# Designing a minibinder against an Actinomycetes winged helix-turn-helix transcriptional regulator

Target sequence: MNDERVIAEALGKILGRAFRGRLYSDLTHGIAEGLNESTYPVLSAVARADGSPSARDIALEVGTDRSVVSRRAATLAAAGLIDTVGGPDRRAVYYALTSLGTEATTVMRRRLDAAIAEHIGDWAQDDISRFARLLTTFSEKPL

Starting binder: SEQEELDDEIEERFDQMFDTLDAQLKDAKKRGDSGAAANVEMQYDFLSLAYLRFVKEAARRRAEEEAQQ

Every structure and binding outcome here is a computed prediction, not a measurement.

## 1. Positions 45 and 51

The starting binder is the first reference, the best design so far. This step edits its second helix, D to N at position 45 and Y to F at position 51. D45 forms a salt bridge with target R66 and touches R91 and A92, while Y51 rests against target R71 and A74.

The pair is predicted to weaken binding and is dropped. The model cannot place the variant reliably, but the missing charge or hydroxyl could be responsible.

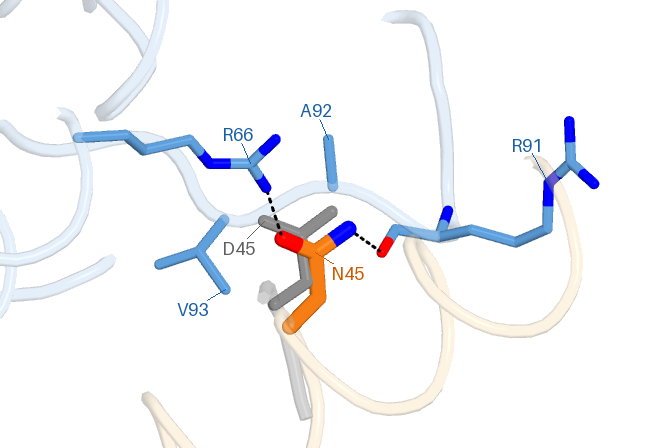
D to N at position 45 near target R66, R91 and A92, with the old side chain gray, the new one orange and target residues blue. Only one of the repeated predictions is pictured each time, with dashes for its possible hydrogen bonds; the text goes by what most predictions agree on, which may be fewer bonds.

## 2. Positions 15 and 22

The binder's first helix receives D to S at position 15 and D to V at position 22. D15 pairs with target R71. D22 hydrogen-bonds to target S67 and sits near the like-charged D65.

The variant is predicted to bind worse, with an uncertain pose. Any relief of repulsion from D65 may be outweighed by lost polar contacts.

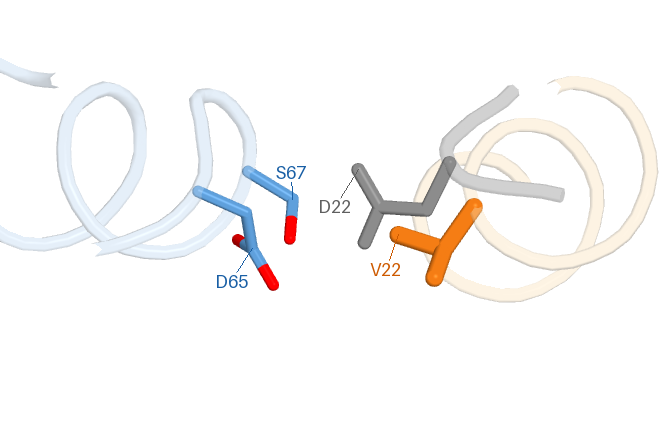
D to V at position 22, with target D65 and S67.

## 3. Positions 41 and 45

The edits are E to D at position 41 and D to G at position 45. Both original acids form salt bridges with target R66.

By the model, this design is less likely to bind, and its placement is unclear. Shortening one acid and removing the other may leave R66 poorly paired, and glycine also tends to destabilize helices.

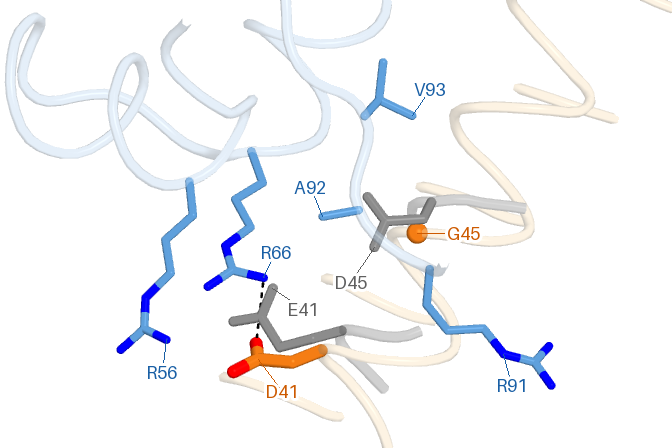
D to G at position 45 and E to D at position 41, near target R56 and R66.

## 4. Positions 41 and 44

Here E to D at position 41 comes with Y to K at position 44. E41 pairs with target R66, and Y44 lies against R66 and S67.

Predicted binding weakens, and no dependable pose emerges. A lysine beside R66 could be repelled, though the shorter acid may also contribute.

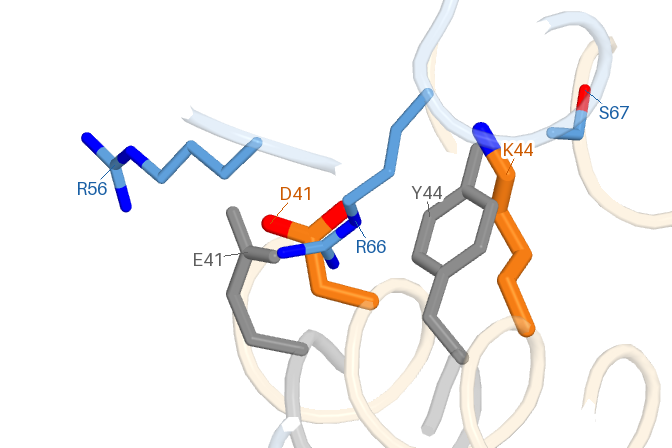
Y to K at position 44 and E to D at position 41, with target R56, R66 and S67.

## 5. Positions 22, 45 and 55

This step combines D to S at position 22, D to A at position 45 and V to L at position 55. The old residues contact target S67, R66 and A74, respectively.

The combination is predicted to bind worse, so the starting binder remains the reference. With the pose unresolved, losing the D45 salt bridge is a plausible but unseparated cause.

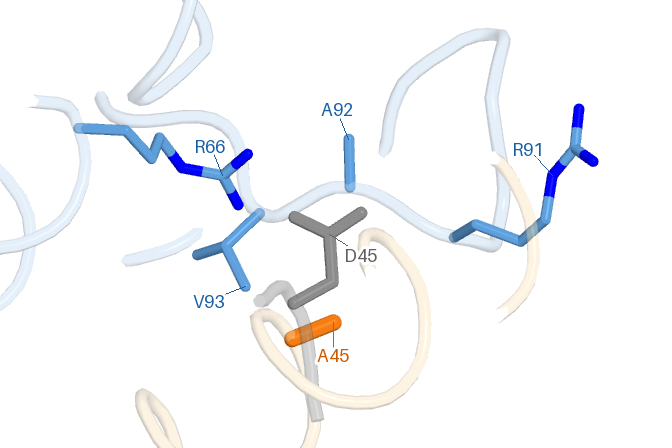
D to A at position 45, with target R66, R91 and A92.

## 6. Position 15

The only edit is D to I at position 15, replacing the acid that pairs with target R71.

It is predicted to strengthen binding and becomes the reference. I15 only grazes R71, so the contacts do not explain the gain. The salt bridge here appears dispensable.

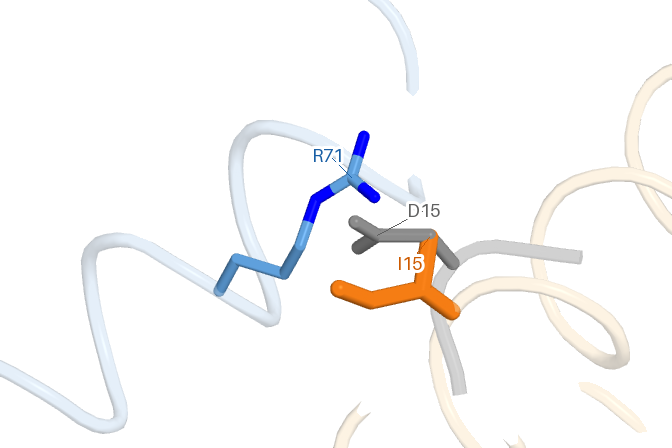
D to I at position 15, beside target R71.

## 7. Position 41

The edit is E to N at position 41. In the current reference, E41 bridges to both R56 and R66 of the target.

The variant is less likely to bind, by the model, and has no settled pose. A shorter, neutral amide cannot form salt bridges, which probably matters in this reference's arrangement.

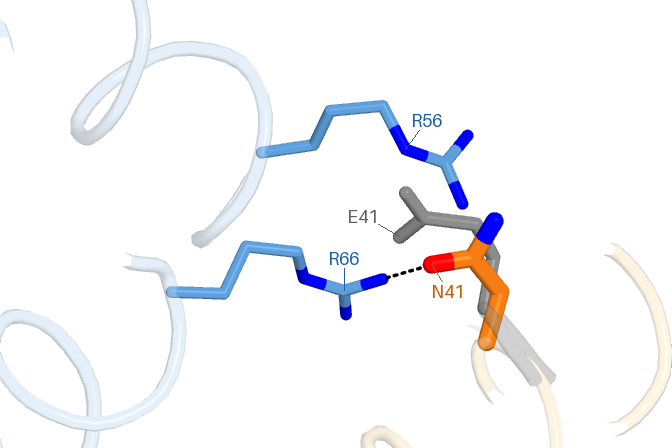
E to N at position 41, with target R56 and R66.

## 8. Positions 45 and 51

D to E at position 45 is paired with Y to F at position 51. D45 contacts target R66, R91 and A92, and Y51 contacts R71 and A74.

The design is predicted to bind far worse and cannot be placed with confidence. Charge and aromatic character both survive, suggesting that the acid's length, the tyrosine hydroxyl or both matter.

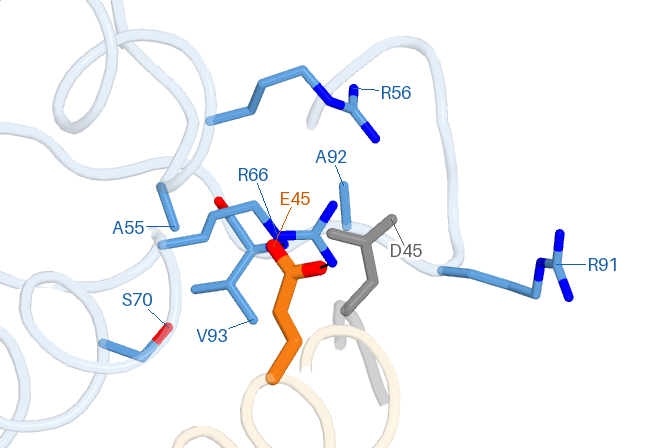
D to E at position 45, near target R66, R91 and A92.

## 9. Position 52

This step makes L to Q at position 52. The leucine nestles against A74 and A77 in a target helix and T84 in a strand.

Predicted binding weakens sharply, leaving no reliable pose. This largely nonpolar patch probably offers little to repay glutamine for shedding its water.

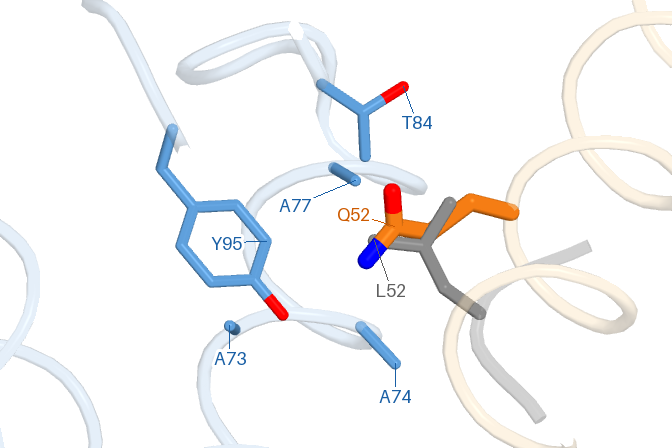
L to Q at position 52, with target A74, A77 and T84.

## 10. Positions 18 and 52

The edits are F to Y at position 18 and L to F at position 52. F18 lies across target S67 and S70, and L52 meets A74, A77 and T84.

The variant is predicted to bind worse, and its position is uncertain. Both side chains grow, so either could crowd the target helix.

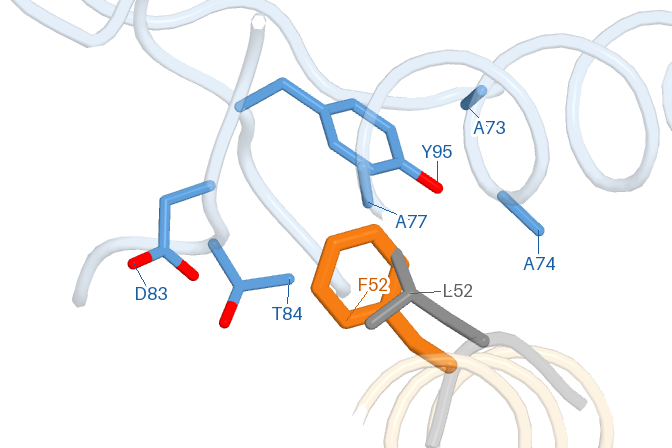
L to F at position 52, near target A74, A77 and T84.

## 11. Position 51

Y to W at position 51 changes the ring that lies on target R71 and A74.

By the model, binding becomes much less likely. No trustworthy pose is available, but the broader indole may not fit, and the tyrosine hydroxyl is also gone.

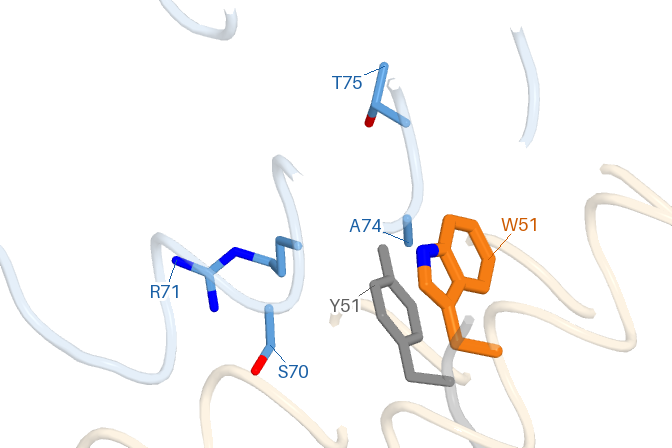
Y to W at position 51, with target S70, R71, A74 and T75.

## 12. Positions 22 and 59

This step makes D to S at position 22 and A to F at position 59. D22 hydrogen-bonds to target S67 near D65, while A59 just brushes target A78.

The edits are predicted to weaken binding, with no clear pose. Serine may not reproduce the aspartate's contact, or the new ring may be too bulky.

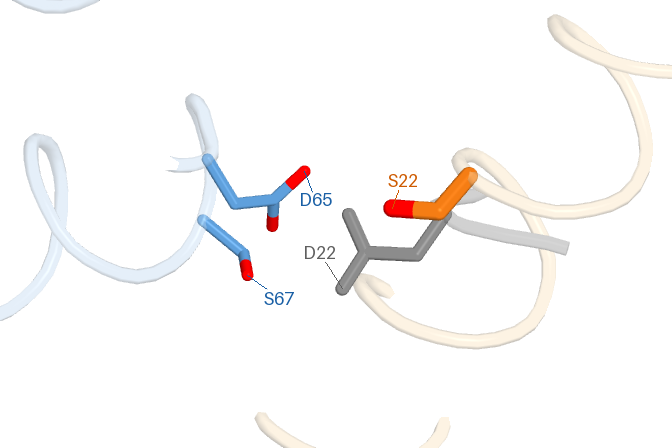
D to S at position 22, with target D65 and S67.

## 13. Position 45

D to N at position 45 now appears alone. The aspartate pairs with target R66 and touches R91 and A92.

The variant is predicted to bind worse, so the step 6 design stays the reference. Although the pose is unresolved, asparagine is nearly the same size, which points to the charge being important. This loss may also have contributed in steps 1, 3 and 5.

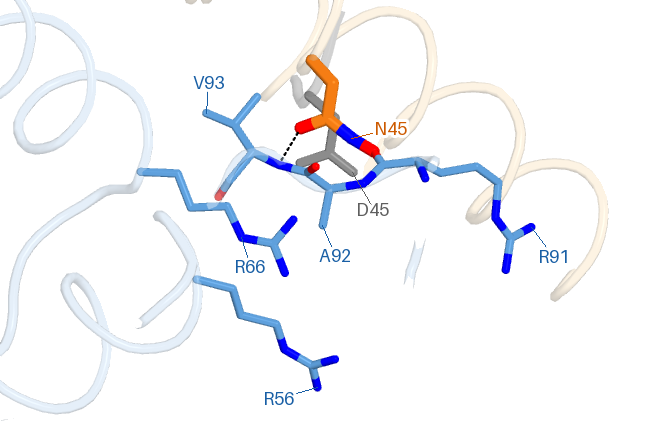
D to N at position 45, among target R56, R66, R91 and A92.

## 14. Positions 15 and 44

The edits are I to D at position 15 and Y to L at position 44. I15 makes only marginal contact with target R71, and Y44 rests on R66 and S67.

The design is predicted to bind better and becomes the reference. D15 regains its salt bridge with R71, and L44 lies against R66. Elsewhere, binder E41 loses target R56, D45 loses R91 and L52 loses T84.

Only L44 distinguishes this design from the start, so leucine is favored over tyrosine in that background. It may sit more easily along the hydrocarbon stem of R66.

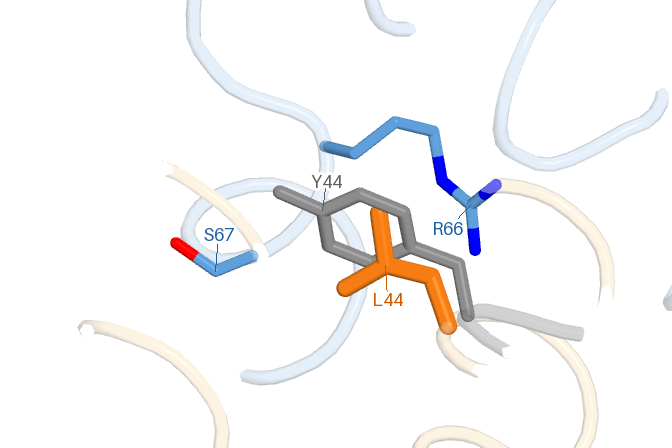
Y to L at position 44, with target R66 and S67.

## 15. Positions 15 and 45

D to N at position 15 accompanies D to Y at position 45. D15 pairs with target R71, while D45 pairs with R66 and now touches A92 and V93.

Binding is predicted to weaken greatly, with no credible pose. Position 15 has tolerated a neutral residue before, so the bulky, uncharged Y45 is the likelier cause, though it is not isolated.

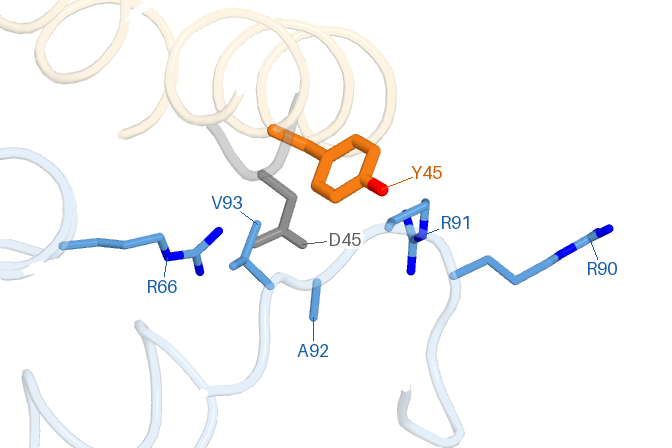
D to Y at position 45, near target R66, A92 and V93.

## 16. Positions 26 and 45

This step makes K to E at position 26 and D to E at position 45. K26 forms a salt bridge with target D65, and D45 with target R66.

The variant is far less likely to bind, by the model, and its placement is doubtful. E26 could repel D65, and the longer E45, shared with step 8, may fit poorly beside the target loop.

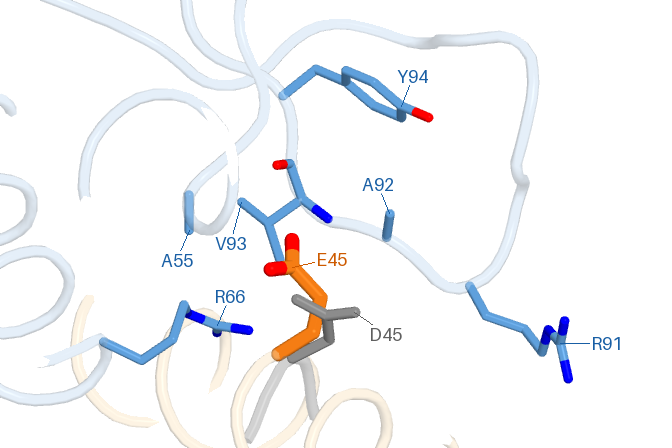
D to E at position 45, overlaid on the reference pose, near target R66, A92 and V93.

## 17. Positions 55 and 58

The edits are V to L at position 55 and A to R at position 58. V55 touches target A74, and A58 has no consistent target contact.

Together they are predicted to strengthen binding, giving a new reference. L55 reaches both A74 and A78, while R58 makes no lasting contact. Binder L25 gains target R66, L44 gains S67, and E41 trades its R66 salt bridge for a backbone hydrogen bond. Binder S48 loses its hydrogen bond to target S70, and K56 leaves A77.

Fuller coverage of the alanines may explain the gain, although neither edit is tested alone.

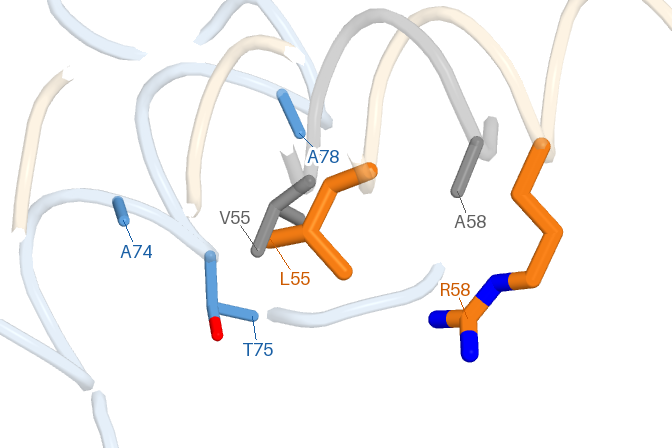
V to L at position 55 and A to R at position 58, with target A74, T75 and A78.

## 18. Positions 11, 41 and 44

This step combines E to Q at position 11, E to N at position 41 and L to M at position 44. E11 has no persistent target contact, E41 has the backbone hydrogen bond with target R66, and L44 touches R66 and S67.

The variant is predicted to bind better and becomes the reference. N41 hydrogen-bonds to R66, M44 retains the leucine's contacts, and Q11 gains no regular partner. Unlike in step 7, E41 has no salt bridge left to lose, which may be why asparagine is now acceptable. No single edit can be credited.

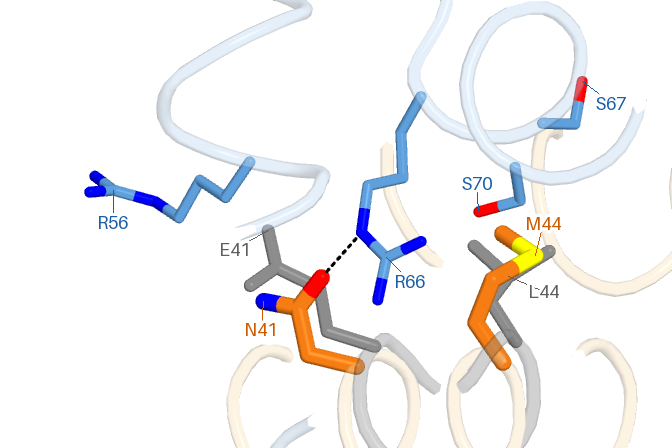
L to M at position 44 and E to N at position 41, near target R56, R66 and S67.

## The resulting design

The step 18 design is the best overall, carrying Q11, N41, M44, L55 and R58. It is predicted to bind far better than the start, with a confidently modelled interface.

Final binder: SEQEELDDEIQERFDQMFDTLDAQLKDAKKRGDSGAAANVNMQMDFLSLAYLRFLKERARRRAEEEAQQ

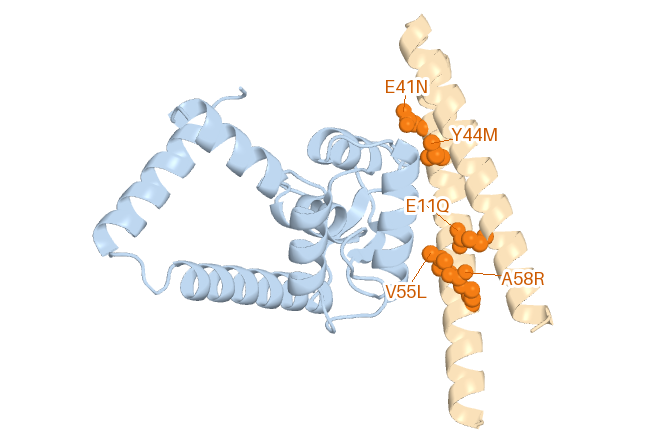
The final complex, with the target pale blue, the binder pale orange and side chains that differ from the start as orange spheres.

## What the predictions favor

Around target R66, the predictions favor aspartate at binder position 45. Every variant replacing it fares worse, even with glutamate, though only asparagine is tested alone. Position 44 suits a flexible nonpolar residue such as leucine or methionine. Position 41 suits glutamate while it bridges to the arginines, and accepts asparagine in the later design.

Along the target helix, the favored residues are Y51 against R71 and A74, and leucines at positions 52 and 55 over the alanine patch of A74, A77 and A78. Glutamine at 52 and tryptophan at 51 each bring a large predicted loss and are best avoided.

On the binder's first helix, F18 covers target S67, S70 and R71, D22 meets S67, and K26 pairs with D65. Variants changing these residues all fare worse, but always with other edits present. D15 and D19 pair with target R71, although position 15 also accepts isoleucine. Designs with extra bulk at 18, 52 or 59, lysine at 44 or an acid at 26 are disfavored, on similarly mixed evidence.